The target is single-stranded DNA-binding protein: MNLNKAILVGRLTQDPQSRSLPSGQSVVSFGLATGRFYTDKNGEKKQQTEFHNIVMFGKLAEIASQYLTKGSLALIEGRLQTRSWQDSSGNQRWRTEIIAERLQLGPKSAGKVTPATASEQKSPKEEIPIIEEKEIDVKDIPF

The starting antibody Fv, numbered sequentially along each chain: VH: QVQLVQSGAEVKKPGSSVKVSCKASGGTFTDYSDHWVRQAPGQGLEWIGRIILSSGYTNYNQKFKGRATITADKSTSTAYMELSSLRSEDTAVYYCARDDVMLPGSLPYWGQGTLVTVSS VL: QIQLTQSPSSLSASVGDRVTITCSASSSVEGIYWYQQKPGKAPKAWIYYNDILDSGVPSRFSGSGSGTDYTLTISSLQPEDFATYYCQQDYFGLSTFGGGTKVEIK

Computed backbone of the complex, before any changes:
């Protein structure tokens, strides 16, 4: 029995970098920042930010390249992939990437103009709310 | 977008050397690693080595260390593989292949292959 | 250096058959790439990162696996699928290929 799943909601750290491979396959990568807020033992509010590497292929890559920019809010579902390589200086590097399987655009992504021209209807907002990651406070755990 | 064009077929005598070229068009030369892979008649693919185009750093299959030399010329977007001390068992099709900076280690780009025949 | 062992080395199958090809690594690898090669042609990239089909690859192809054991599956073999398939891995700039699996007409 195996499970490898990541579900993230965060903001892009850079514009998507995109390429087309010889087959016509689209590939896109970008960073995604997720944050959490907590109160430490001294009562001080702290923020912890984690950075994730996102890779997308095909249709997802095309959508990301068209609609996402630095600072865009996105929901990413995918799997973790750790890979190793040698960089341009000959040094060994490791990177854990999330190979995206689903993408959901946040409200600010709708600011790109290109696809909005197809609809004259004003419909109820159907965007899924941004879900912040929460952690269980240790002092709330029962014995 | 990137297309790899290799130099033409060669016939060589045992003990000599061959230098095969691989020219890229449609992209920047410095963004990719160049790999060399050969295939003897009726046989599988055999990795020879690679060069990181931006730095000139190389890695070789141990089998070819000492005989294979991979180089690159940034100004012409061309990589080269030289194999010395040729033997009849070096008769093969020699391919260049390149990775993409987003997919390092995979080989989405392949040249057409260069047949090298070693015979006396 | 990591060795990749493909199994079977060749197989004969009929159109419509389900075909499974395995690639076993001598130690754990982070991922496998698959290539299709037809006679007289250069290899073509086919599957990235174990299970990402390249553009134009039919959905009857799938890949799976982790660690040391990986598979390529063709759910319903078609005439254009008769070819040799290679697995490949790269570890810090040292690549290896499997020995290949030739899929032939029965």

All structures here are computed rather than measured, so read every effect on binding as a prediction.

The first candidate carries VH Ile52→His, in CDR-H2, and its predicted binding is weaker. Isoleucine rests against target Ser88, whereas histidine only grazes it. The flat, polar ring probably fills this space less well, and the starting design remains the parent sequence.

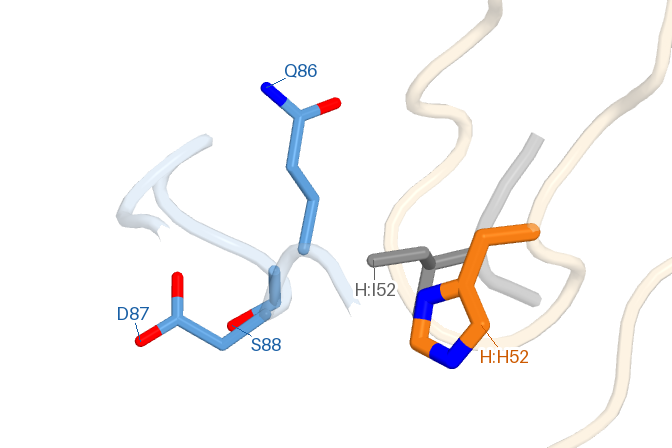
VH Ile52→His near target Gln86, Asp87 and Ser88, with the old side chain gray, the new one orange and target residues blue. Only one of the repeated predictions is pictured each time, with dashes for its possible hydrogen bonds; a bond that most other predictions lack is treated as absent in the text.

With VH Pro108→Glu, in CDR-H3, the candidate underperforms badly in silico. Proline lies against target Leu21 in the parent sequence, but the variant cannot be placed reliably on the target. A charge beside leucine may be costly, as may losing proline's restraint on the loop.

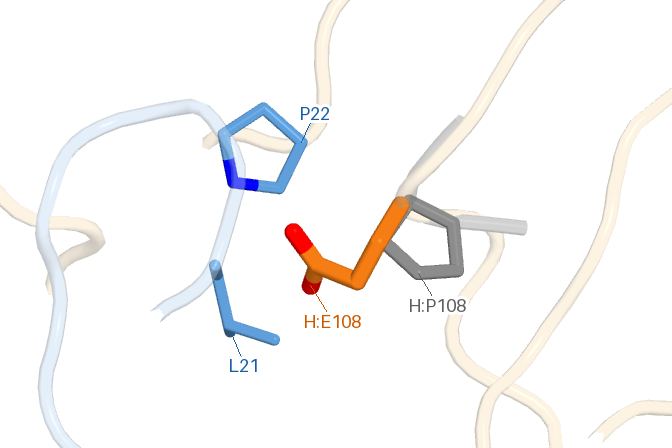
VH Pro108→Glu beside target Leu21 and Pro22.

VH Leu53→Pro + VH Tyr57→Thr, both in CDR-H2, make predicted binding stronger. VH position 53 has no consistent target contact before or after, while the smaller VH Thr57 keeps target Gly90 and gives up Gln86. Nearby, VH Ser54 gains a hydrogen bond to the backbone of target Ser88, and VH Ser55 meets target Ser89. The loop seems to settle more favorably, though neither edit can be credited alone. Both enter the parent sequence.

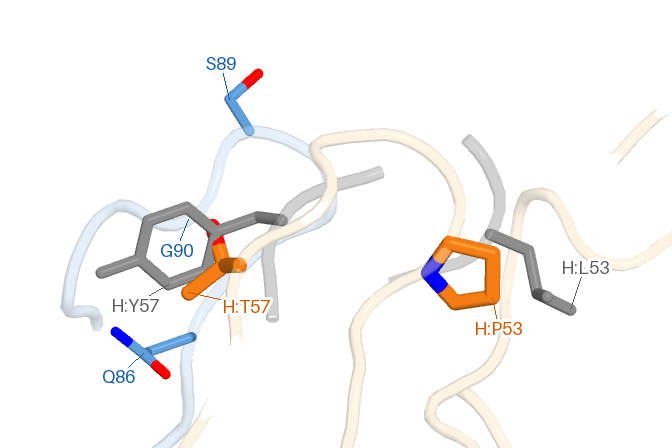
VH Leu53→Pro + VH Tyr57→Thr with target Gln86, Ser89 and Gly90.

Predicted binding is much weaker with VH Met102→His + VL Phe92→His, in CDR-H3 and CDR-L3. The methionine had covered target Gln17, Arg19 and Val27, and the phenylalanine target Ser84, Trp85 and Gln92. No dependable binding arrangement emerges. Making these greasy side chains more polar plausibly harms packing, but their effects cannot be separated.

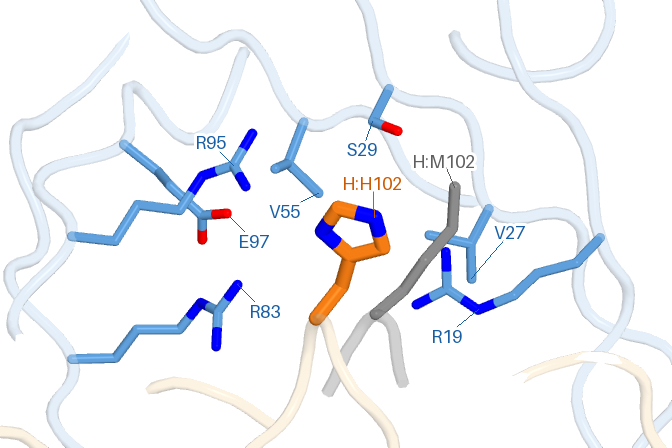
VH Met102→His among target residues including Arg19, Val27 and Ser29.

The CDR-H2 edit VH Ser55→Thr underperforms the parent sequence in silico. Threonine touches target Ser88 but lacks serine's hydrogen bond to its backbone. The neighboring bond from VH Ser54 also disappears, along with packing by VH Ile52 and Thr57, suggesting that the added methyl disturbs a close fit between loops.

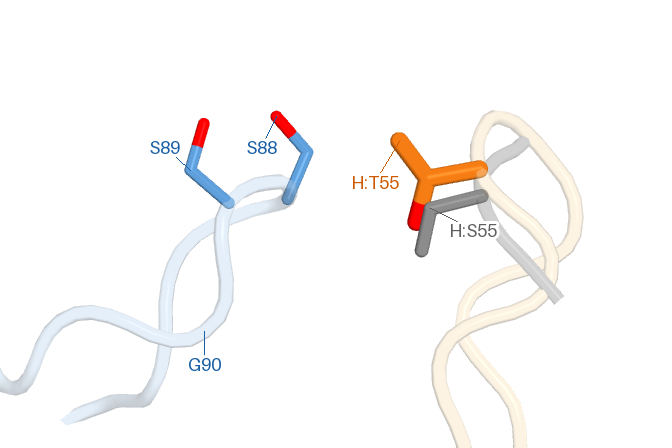
VH Ser55→Thr beside target Ser88, Ser89 and Gly90.

For VL Asp51→Gln, in CDR-L2, predicted binding is weaker. Aspartate forms a salt bridge with target Arg79, which neutral glutamine hardly contacts. Losing the charge pair is the likely cost, although VH Thr57 also leaves target Gly90.

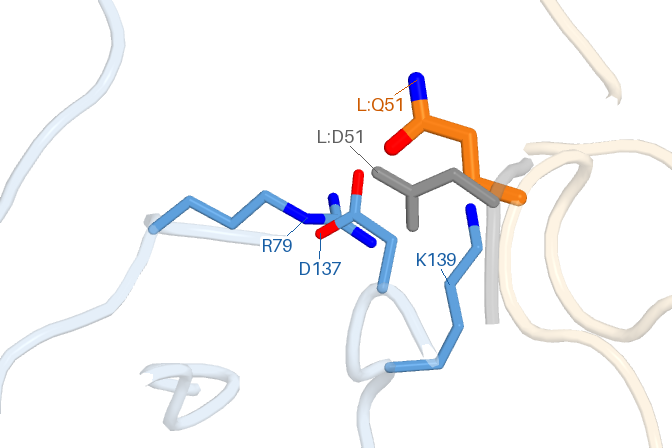
VL Asp51→Gln with target Arg79, Asp137 and Lys139.

Combining VH Ser55→Tyr + VL Asp54→Asn, in CDR-H2 and CDR-L2, gives far weaker predicted binding. In the parent sequence, the serine hydrogen-bonds to the backbone of target Ser88 and the aspartate to target Ser23. The candidate's placement is too uncertain to tell whether tyrosine's bulk, the lost charge or both are responsible.

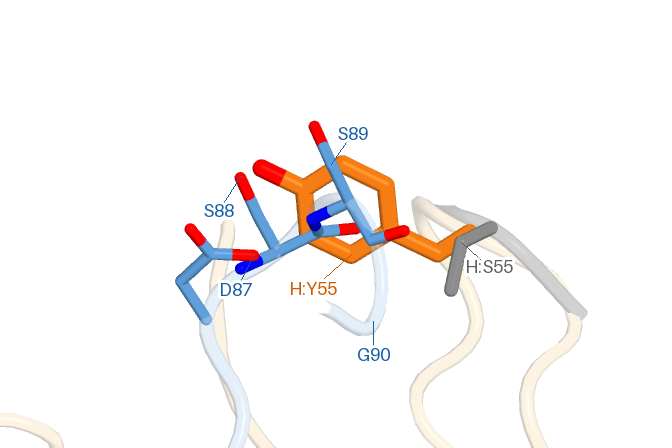
VH Ser55→Tyr laid onto the parent sequence's pose, near target Asp87 through Gly90.

The candidate with VH Met102→Leu + VL Ile52→Leu underperforms in silico. VH Leu102 adds target Ser18 and Val28 to methionine's contacts, and VL Leu52, in CDR-L2, still meets target Phe57. Elsewhere, VH Tyr109 gains target Leu21, while VH Thr57 and Pro108 lose target Gly90 and Pro22, respectively. These mixed changes do not clearly explain the result.

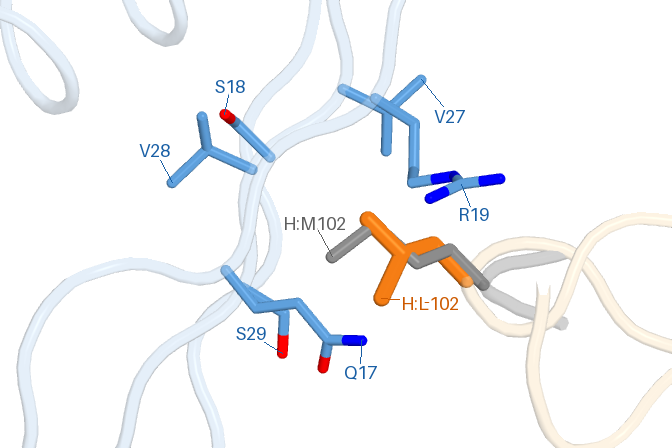
VH Met102→Leu against target Gln17 through Arg19 and Val27 through Ser29.

VL Ile52→Trp leaves predicted binding much weaker. Isoleucine makes a nonpolar contact with target Phe57, and with tryptophan the model finds no convincing placement. The large indole may simply need more room than this site offers.

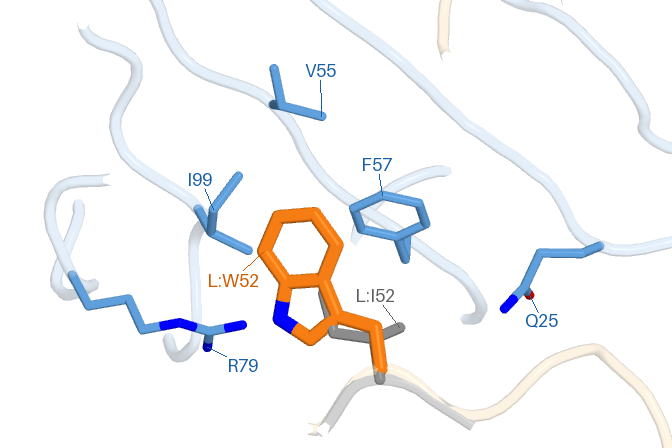
VL Ile52→Trp laid onto the parent sequence's pose, near target Phe57, Arg79 and Ile99.

In CDR-L3, VL Phe92→Gly underperforms in silico. The phenyl ring lies across target Ser84, Trp85 and Gln92, a surface that glycine only skims. CDR-H2 contacts also shift, with VH Thr57 replacing VH Ser54 as a hydrogen-bond partner of target Ser88. Lost packing and a looser backbone are plausible costs.

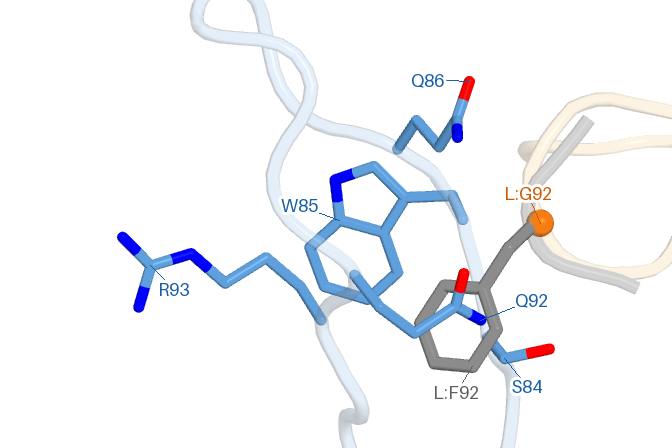
VL Phe92→Gly near target Ser84, Trp85 and Gln92.

With VL Glu30→Tyr, in CDR-L1, predicted binding is essentially unchanged. Both residues hydrogen-bond through their backbone to target Gln81 and lie along target Thr82 through Ser84. Tyrosine trades hydrogen bonds with target Ser84 for packing and a hydrogen bond with Trp94, while contacts to target Arg79 and Trp85 lapse elsewhere. Gains and losses appear to cancel, and the edit is not kept.

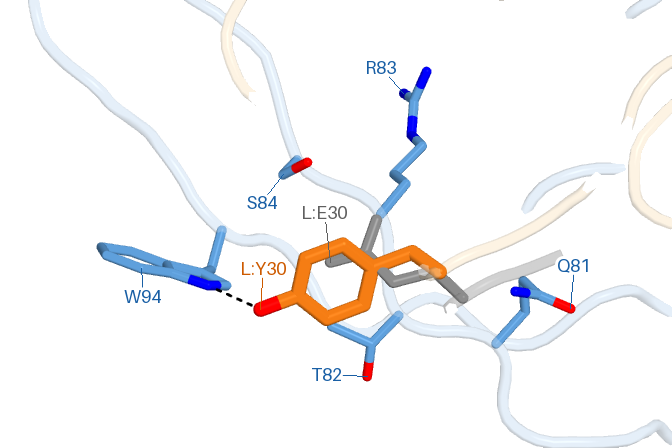
VL Glu30→Tyr with target Gln81 through Ser84 and Trp94.

VH Met102→Tyr underperforms by a wide margin in silico. Flexible methionine fits against target Gln17, Arg19 and Val27, but the tyrosine candidate has no trustworthy bound structure. A rigid ring may be hard to accommodate against these strands, which would also fit the earlier histidine pair.

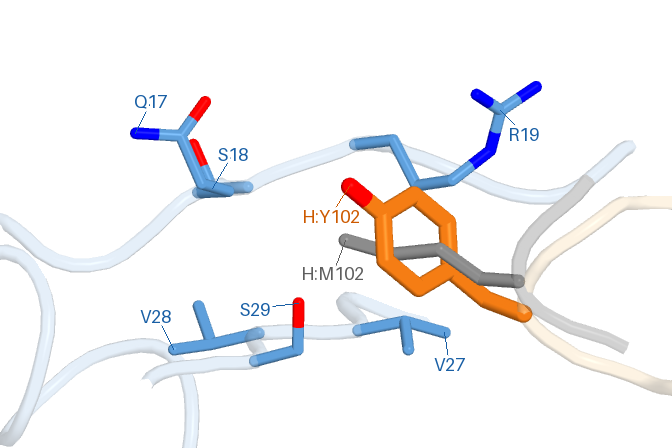
VH Met102→Tyr near target Gln17, Arg19 and Val27.

The pair VH Met102→Leu + VL Phe92→Arg performs about as well as the parent sequence in silico. Leucine extends methionine's contacts to target Val28 and Ser29. Arginine keeps target Gln92 and exchanges Ser84 and Trp85 for Trp94. Losses elsewhere, including the hydrogen bond from VH Ser55, may offset the new packing, and either edit could mask the other. Neither is carried forward.

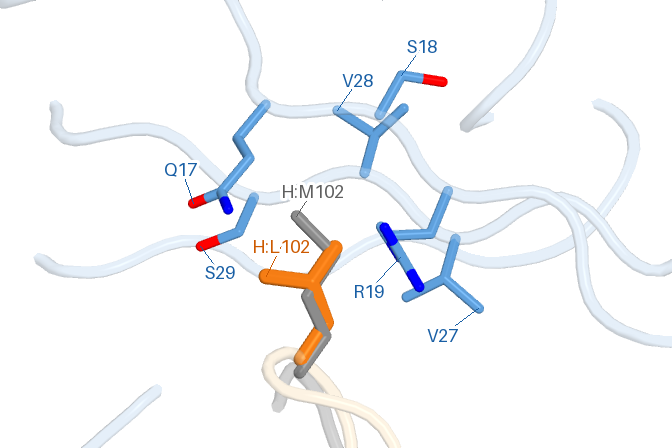
VH Met102→Leu near target Arg19, Val27, Val28 and Ser29.

Predicted binding is stronger with VL Gly31→Val, in CDR-L1. Glycine scarcely reaches target Gln81, whereas valine supplies a compact side chain that rests against it. VL Tyr49 gives up its own packing there and gains a hydrogen bond to target Glu97. Filling this space seems to outweigh some lost packing elsewhere, and the edit joins the parent sequence.

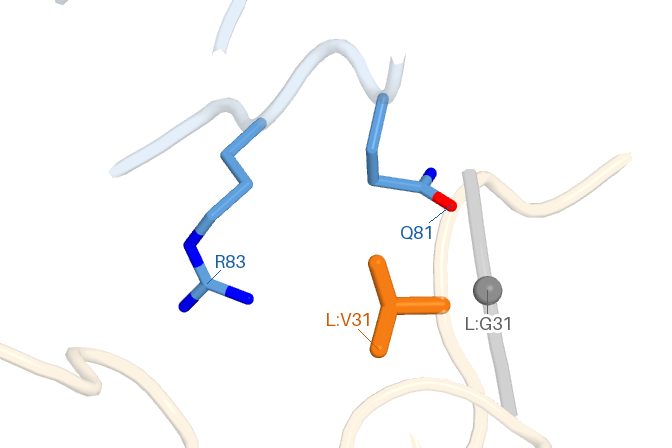
VL Gly31→Val beside target Gln81 and Arg83.

VH Met102→Ile outperforms this updated parent sequence in silico and is kept. Isoleucine retains target Gln17, Arg19 and Val27, drops Ser18, and adds Val28 and Ser29. VH Leu103 gains target Val27, and VL Glu30 and Tyr91 reach target Trp94, although some other CDR-H3 packing is lost. Leucine reached the same residues when paired with VL Arg92, so reach alone may not be the explanation. Isoleucine's branch close to the backbone may help hold the loop in a suitable shape.

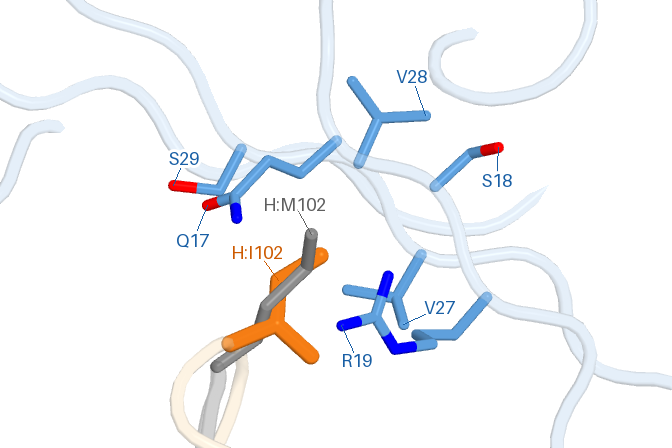
VH Met102→Ile against target Gln17 through Arg19 and Val27 through Ser29.

With VH Ser55→Ile, predicted binding is far weaker. Isoleucine leans on target Ser89 but has no hydroxyl to bond with the backbone of target Ser88. New contacts from VH Asp31 to that serine evidently do not compensate. As with threonine, a branched side chain seems ill suited to this loop, and the edit is dropped.

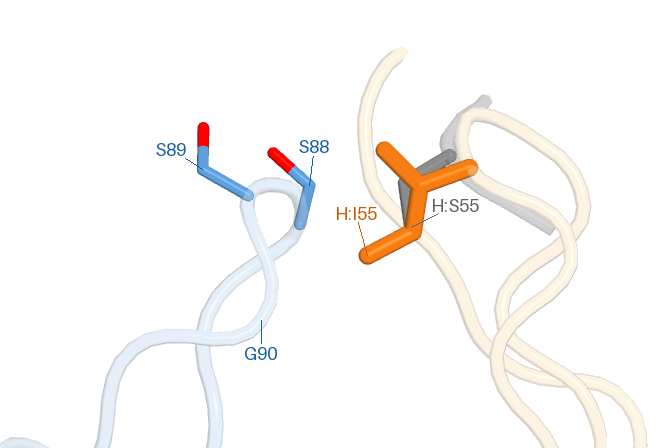
VH Ser55→Ile beside target Ser88, Ser89 and Gly90.

The best design overall carries VH Leu53→Pro + VH Tyr57→Thr + VH Met102→Ile + VL Gly31→Val. It far outperforms the starting design in silico, and its interface is modeled with moderate confidence.

Its sequence is: VH: QVQLVQSGAEVKKPGSSVKVSCKASGGTFTDYSDHWVRQAPGQGLEWIGRIIPSSGTTNYNQKFKGRATITADKSTSTAYMELSSLRSEDTAVYYCARDDVILPGSLPYWGQGTLVTVSS VL: QIQLTQSPSSLSASVGDRVTITCSASSSVEVIYWYQQKPGKAPKAWIYYNDILDSGVPSRFSGSGSGTDYTLTISSLQPEDFATYYCQQDYFGLSTFGGGTKVEIK

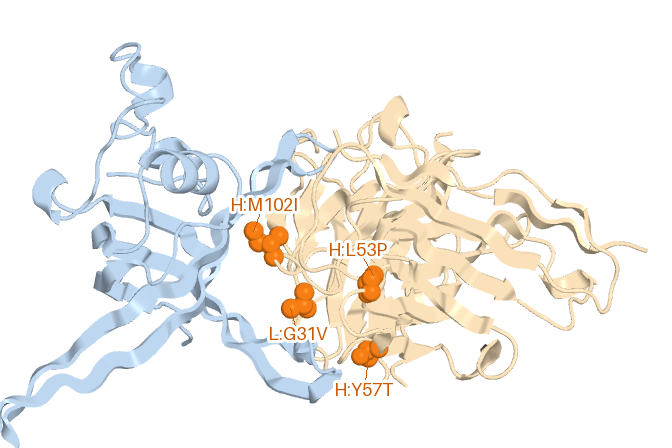
The final complex, with the target pale blue, the binder pale orange and side chains that differ from the start as orange spheres.

Against this target, the predictions favor aliphatic side chains of modest size on the exposed strands. These include isoleucine at VH 102 against target Gln17, Arg19 and Val27 through Ser29, valine at VL 31 against target Gln81, and isoleucine at VL 52 against target Phe57. Proline at VH 108 covers target Leu21, alongside the untested VH Leu103. VL 92 appears to need a substantial side chain, such as phenylalanine, near target Gln92, while VL 30 accepts glutamate or tyrosine.

Among polar contacts, the predictions favor aspartate at VL 51 to pair with target Arg79, and a small serine at VH 55 to hydrogen-bond with the backbone of target Ser88. VH Pro53 and Thr57 are supported only as a pair. The predictions argue against bulky rings at VH 102 and VL 52, larger residues at VH 55, glutamate at VH 108, removing the charge at VL 51, and stripping the side chain from VL 92.